User: What chemical problem does this site on bacterial 8-oxo-dGTP diphosphatase pose for a nanobody?

The target: MSSSLPTITVVAGLIRQADHWLVCQRRRDAAFALKWEFPGGKVKPGEALQDSLRRELHEELGIDTDIGPERYRTRHHYPEQYTVELIFFDVMVFRGAPQNHVFEQIRWVPLSVLPTLDFLEGDAELIAFLGTAQEPQPSHE

The starting nanobody: QLQLVESGGGLVQAGGSMRLSCAASRNIAYNSLGWHRQAPGKQRELVAKIDSTGTYYADSVKGRFTISRDNTKNTVYLQMNSLKVEDTAVYYCAAEGPFPKETYWGQGTQVTVSS

In silico complex, binder last:
Amino acid sequence: MSSSLPTITVVAGLIRQADHWLVCQRRRDAAFALKWEFPGGKVKPGEALQDSLRRELHEELGIDTDIGPERYRTRHHYPEQYTVELIFFDVMVFRGAPQNHVFEQIRWVPLSVLPTLDFLEGDAELIAFLGTAQEPQPSHE
Amino acid sequence: QLQLVESGGGLVQAGGSMRLSCAASRNIAYNSLGWHRQAPGKQRELVAKIDSTGTYYADSVKGRFTISRDNTKNTVYLQMNSLKVEDTAVYYCAAEGPFPKETYWGQGTQVTVSS
């Protein structure tokens, strides 16, 4: 059996209200300071993906959420370290107003603003995906 | 699987200098690297951090401590100058990747600053 580097599973929430997504900026004293990300975290051993995300969103933003379908999944290979599996879920139903418990700031932004923010690498991939998935089909009718 | 091993701790007189090293068992080029410390009866606190976005220093050590890295040796350093008794703590090396929001910790090295 071939040995492989460990795989770490991270879940993140695409919290949406109308045409705006909730995006979060890392604190200046955090790893990769001031980078933007969608909120989430590492899945604990034995924890279902949606339960992990619900827990993380409550801890970080103080909201109770209904986790929707998986929207995007990607793997990032860090040579000689590990592989990260990053899984994004739609979150369009939540209770409470998001509160900033852990970030430098949080913002509601439209799709057009997302590419202008300095996102972490995997979150940037998602943004490119969202741009292609939401662009209108060329109209010739 | 990433292992971090600190070295260079020990006893030093106040006003002295000490350099801590942290050797990683694997490539750390993509990580945010940091030094944390935990004094008796206190919570672990971030002292210094270095990654692609720059460096960070806690106010209590700014101007006295310098973090640096040598990716060819998979090693991160903490140069500590003008040491004070309140710098006495166990110092931990930490590594974090951009996505997992998970911190890999070393076992710690004791730094004791005597008056």

Model: The site mixes hydrophobic and aromatic side chains with charges of both signs, so a binder has to cover greasy surface without burying a charge unpartnered. Every structure and outcome here is computed rather than measured, with binding changes reflecting how a model judges each variant's interface. Numbering runs sequentially along each chain and follows no antibody scheme.

User: Which direction does affinity move with K to Y at position 49 plus E to Q at position 102?

Model: K49 in CDR2 rests against target A30, and E102 in CDR3 forms a salt bridge with target K42. Predicted affinity moves sharply downward, and no reliable binding arrangement emerges. Losing the charge pair may matter, but the two substitutions cannot be separated.

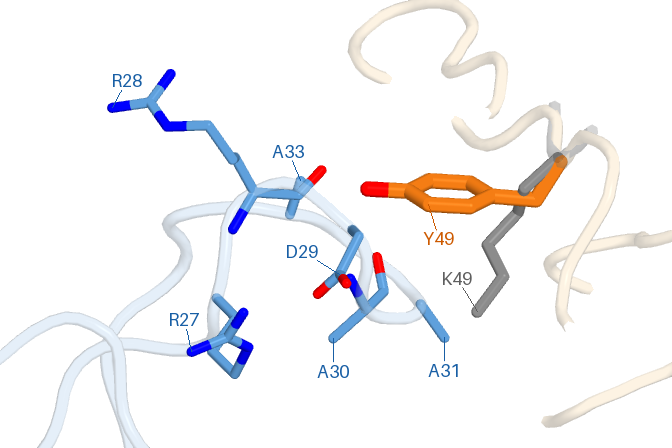
K to Y at position 49, overlaid on the earlier pose, with the old side chain gray, the new one orange and target residues including D29, A30 and A31 blue. Each close-up shows one of several predicted models, with close polar atoms joined by dashes; the description keeps to bonds found in a majority of the models.

User: Verdict on F to S at position 99?

Model: F99 in CDR3 nestles among target V84, L86, L120 and G122. The substitution is predicted to be strongly detrimental, leaving the binder's placement uncertain. Serine is probably too small to fill this largely hydrophobic pocket.

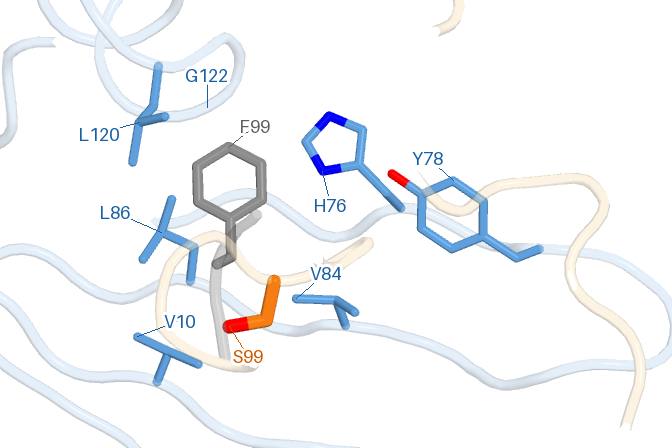
F to S at position 99, with target V84, L86 and L120.

User: What happens to binding if we go with N to R at position 31?

Model: N31 in CDR1 hydrogen-bonds to target Q81. Modelled binding gets much weaker, with no dependable structure to inspect. Long, charged arginine plausibly cannot reproduce the short amide's bonding geometry.

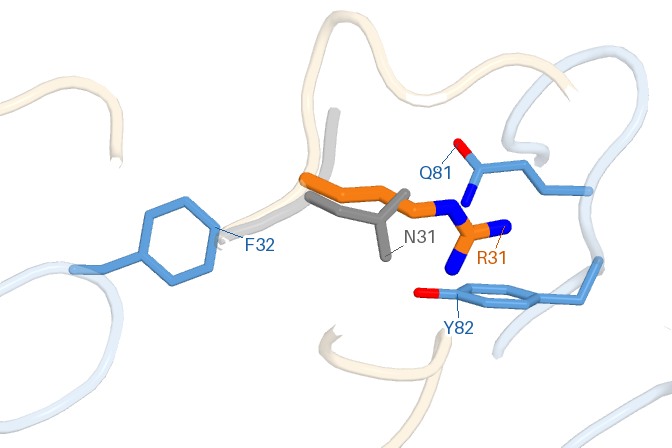
N to R at position 31, overlaid on the earlier pose beside target F32, Q81 and Y82.

User: Rate F to G at position 99 as positive, negative or null for affinity.

Model: This removes the ring lying against target V84, L86, L120 and G122. Negative, most likely, according to the prediction. The new contacts are uncertain, but glycine presumably leaves the pocket empty. Nothing in the contacts explains why it costs less than serine.

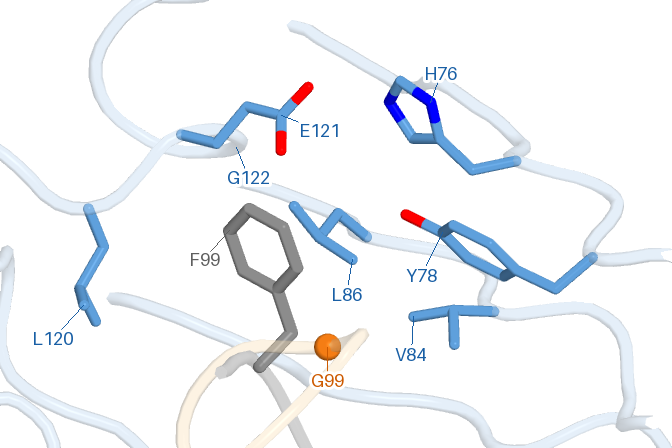
F to G at position 99, with target V84, L86, L120 and G122.

User: Judge K to N at position 101: does binding drop?

Model: K101 in CDR3 makes a salt bridge with target E37 and a hydrogen bond to the backbone of target G40. Yes, predicted binding drops steeply, and the model cannot place this candidate reliably. Shorter, neutral asparagine gives up the charge pair and probably the reach as well.

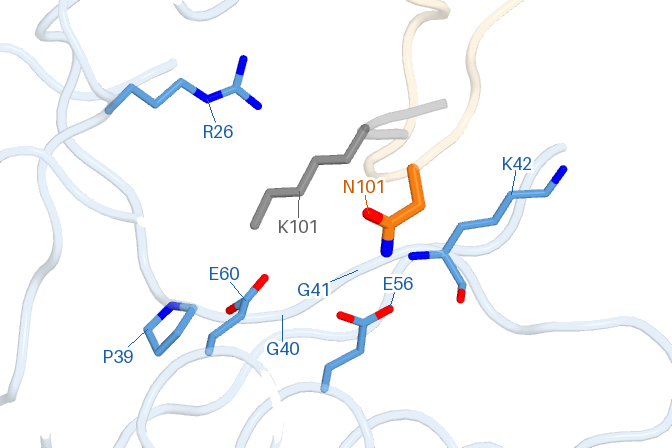
K to N at position 101, overlaid on the earlier pose near target R26, G40 and E56.

User: Real talk, is I to H at position 28 with P to I at position 98 bad news for binding?

Model: I28 in CDR1 only grazes target Q81, while P98 in CDR3 contacts target F32 and Y78 and hydrogen-bonds through its backbone to target R26. Yes, computed binding suffers badly, with no trustworthy complex. Proline may hold the loop in shape, though the histidine could also contribute to the loss.

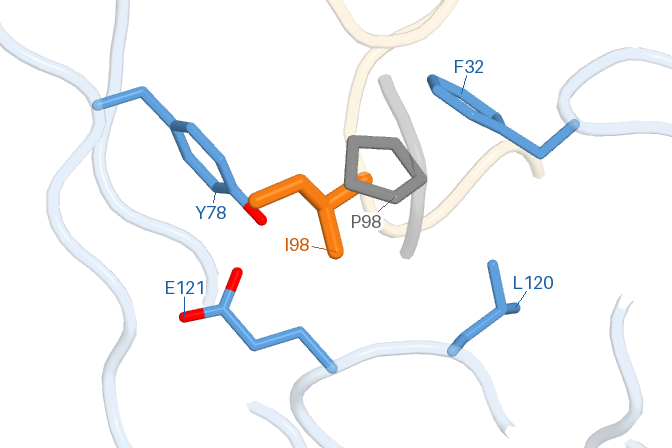
P to I at position 98, overlaid on the earlier pose near target F32 and Y78.

User: Which way does affinity move with F to D at position 99?

Model: The incumbent, still the starting design, holds F99 against target V84, L86, L120 and G122. Affinity is expected to move far downward, and the geometry is unresolved. Aspartate likely underfills the pocket while bringing negative charge near target D123.

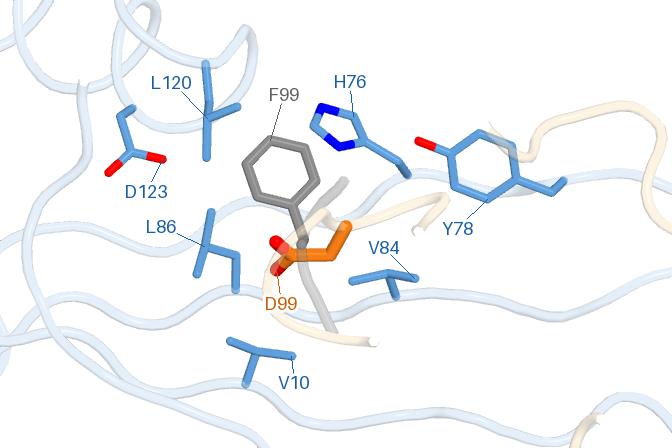
F to D at position 99, with target L86, L120 and D123.

User: Verdict on P to E at position 100?

Model: P100 in CDR3 leans on target I8. The prediction is heavily detrimental, with no settled binding mode. Glutamate may both loosen the loop and put a charge against nonpolar surface.

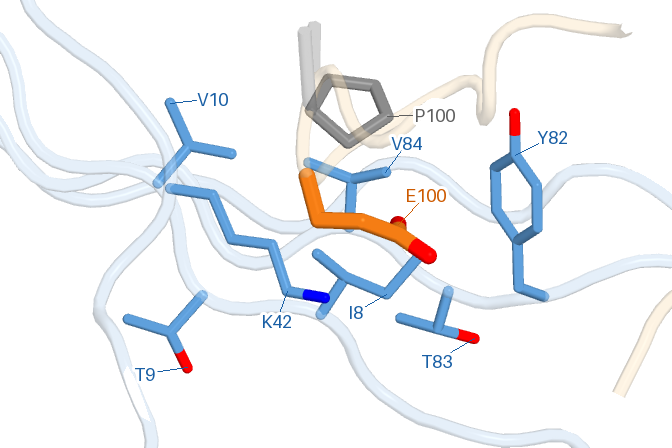
P to E at position 100, overlaid on the earlier pose near target I8, V10 and Y82.

User: What happens with E to M at position 96?

Model: E96 in CDR3 touches target A31. Predicted binding gets far weaker, and the candidate has no credible placement. That modest contact doesn't explain so large a loss, though glutamate's charge might complement nearby target R26.

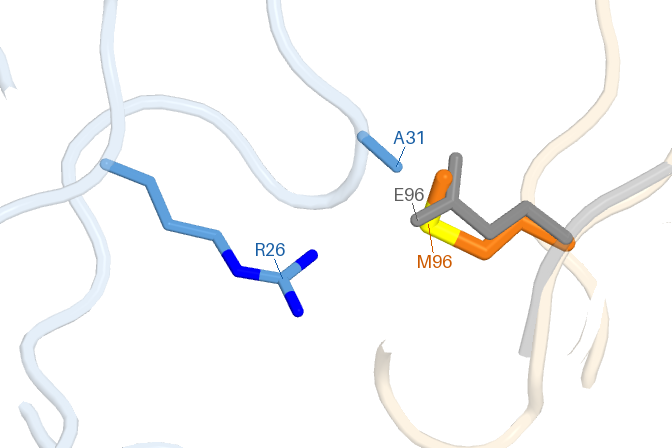
E to M at position 96, overlaid on the earlier pose beside target R26 and A31.

User: Is S to M at position 32 positive, negative or null?

Model: S32 in CDR1 sits against target A31 and F32. Negative, most likely: modelled binding falls. The new arrangement is unclear, but methionine may be too bulky for the space.

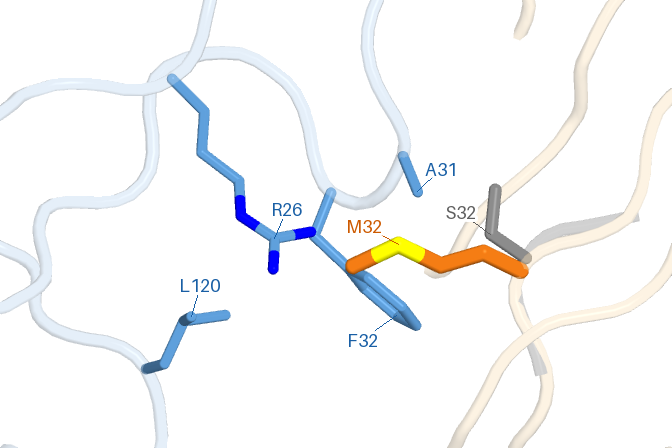
S to M at position 32, overlaid on the earlier pose beside target A31 and F32.

User: Judge Y to F at position 30: does binding drop?

Model: Y30 in CDR1 lies against target Y78 and P79. No, predicted binding climbs, and this candidate becomes the incumbent. F30 contacts target Y78 and Q81. Binder N27 trades a hydrogen bond to target P79 for one to E80, and binder P100 gains contact with target Y82. The hydroxyl seems dispensable, and removing it may let the ring settle better.

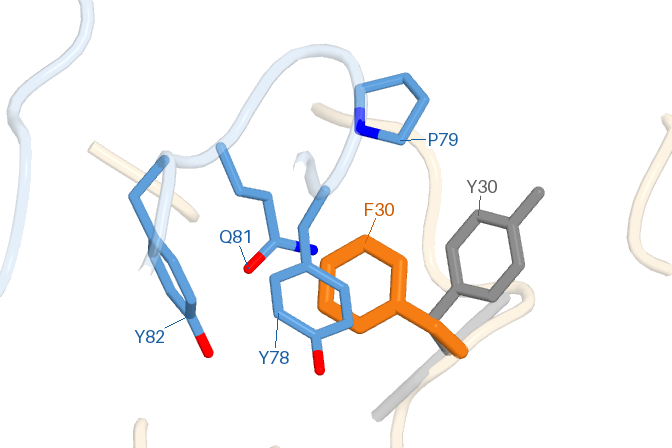
Y to F at position 30, with target Y78, P79 and Q81.

User: Is G to L at position 97 bad news?

Model: G97 in CDR3 makes only glancing contact with target F32 and Y82. No, good news: computed binding rises, and L97 joins F30 in the incumbent. Leucine meets target Y78, Q81 and Y82, while binder F30 gives up its Q81 contact. The added hydrophobic bulk probably fills a gap beside the two tyrosines.

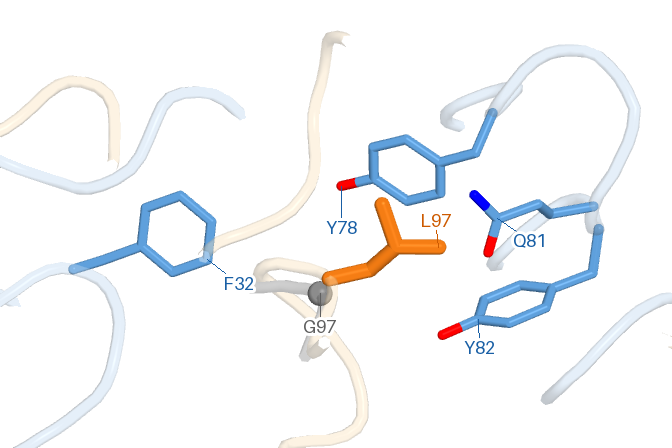
G to L at position 97, with target Y78, Q81 and Y82.

User: Which direction does affinity take with K to M at position 49 plus F to R at position 99?

Model: In the incumbent, K49 touches target A30 and hydrogen-bonds to its backbone. F99 contacts target V10, V84, L86 and L120, and its backbone bonds to target Y82. Predicted affinity moves upward, and both substitutions carry forward.

M49 lies against target A30 and A31. R99 keeps the V10, L86 and Y82 interactions and adds salt bridges to target E37 and D123, although it approaches the positive target R26. Its long stem plausibly fills the pocket while its tip reaches the acids, but neither substitution earns the credit alone.

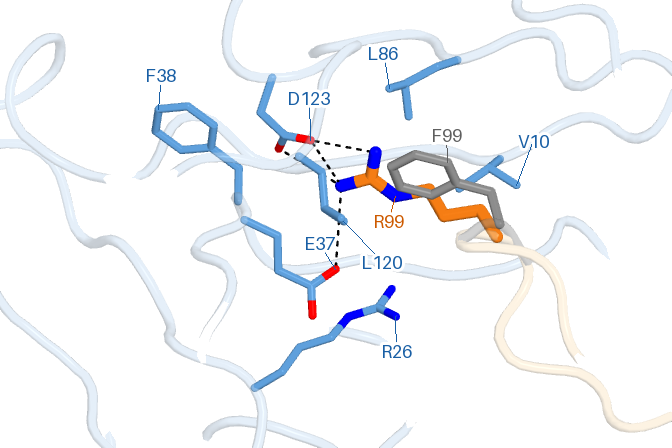
F to R at position 99, with target V10, R26, E37, L86 and D123.

User: Verdict on F to I at position 30 with E to D at position 102?

Model: F30 now rests on target Y78 and P79, and E102 both lies against target K42 and pairs with its charge. The prediction is detrimental, so the incumbent stays. I30 keeps only Y78, D102 keeps only the salt bridge, and binder N27 no longer rests against target E80. Both smaller side chains seem to cover less surface, and either could be responsible.

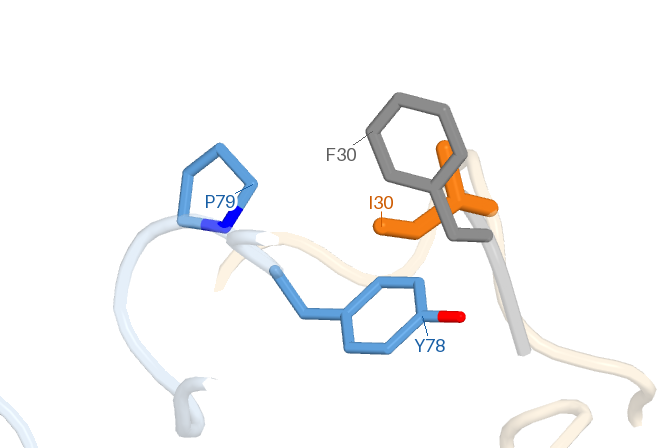
F to I at position 30, with target Y78 and P79.

User: What happens if we go with D to L at position 51 and T to Y at position 53?

Model: Both CDR2 residues touch target F32. D51 also hydrogen-bonds to its backbone, and T53 reaches target K35. Modelled binding gets much weaker, so neither substitution is kept.

L51 instead meets target D29, while Y53 contacts target A33 and bonds to the backbone of target R28. Elsewhere, binder R26 and N27 lose hydrogen bonds to target E80, though contacts form with target P79, Y82 and V10. Losing the hold on F32 is a plausible cause, with each substitution's share unknown.

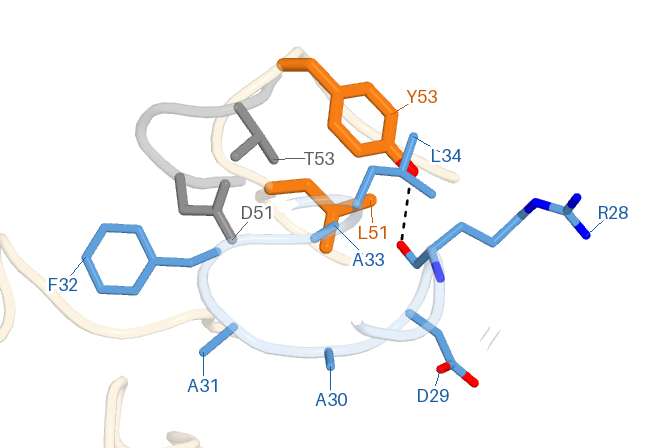
D to L at position 51 and T to Y at position 53, with target R28, D29, F32 and A33.

User: Rate R to Y at position 99 as positive, negative or null.

Model: R99 bridges target E37 and D123 and contacts target V10 and L86. Null, most likely: predicted binding is about the same, and the incumbent keeps arginine. Y99 retains the backbone bond to target Y82, sits among target V84, L86, L120 and G122, and hydrogen-bonds to G122 and D123. A large side chain with a polar tip apparently suits this pocket, with or without a positive charge.

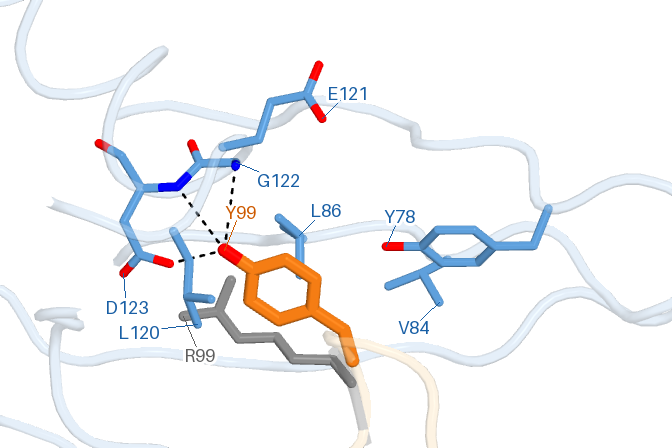
R to Y at position 99, with target V84, L86, L120, G122 and D123.

User: Which design comes out best overall?

Model: The incumbent, predicted to bind far better than the start. It carries Y to F at position 30, K to M at position 49, G to L at position 97 and F to R at position 99.

Its sequence: QLQLVESGGGLVQAGGSMRLSCAASRNIAFNSLGWHRQAPGKQRELVAMIDSTGTYYADSVKGRFTISRDNTKNTVYLQMNSLKVEDTAVYYCAAELPRPKETYWGQGTQVTVSS

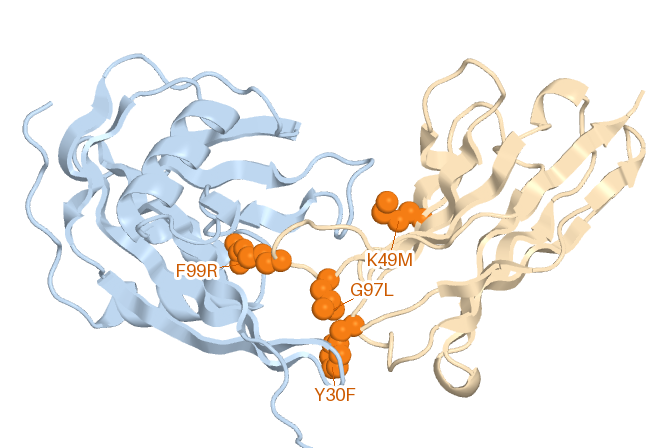
The whole final complex, with the target pale blue, the binder pale orange and side chains that differ from the start as orange spheres.

User: What does this target want from a binder?

Model: The predictions favor an interface centered on CDR3. That means leucine at 97 against target Y78 and Y82, prolines retained at 98 and 100, and a large residue at 99, arginine or tyrosine, that spans the hydrophobic pocket to target D123. They also favor keeping binder E96, along with K101 and E102 opposite target E37 and K42.

Around that core, the preferred design has phenylalanine at 30, asparagine at 31 and a small residue at 32, with binder M49, D51 and T53 along the target's stretch from A30 to K35. Support for positions 49, 51, 53, 98 and 102 is less direct, since they change only in paired substitutions.

The predictions argue against small or acidic residues at 99, glutamate at 100, bulky replacements at 31 or 32, and giving up the charge pairs or the CDR2 hold on target F32.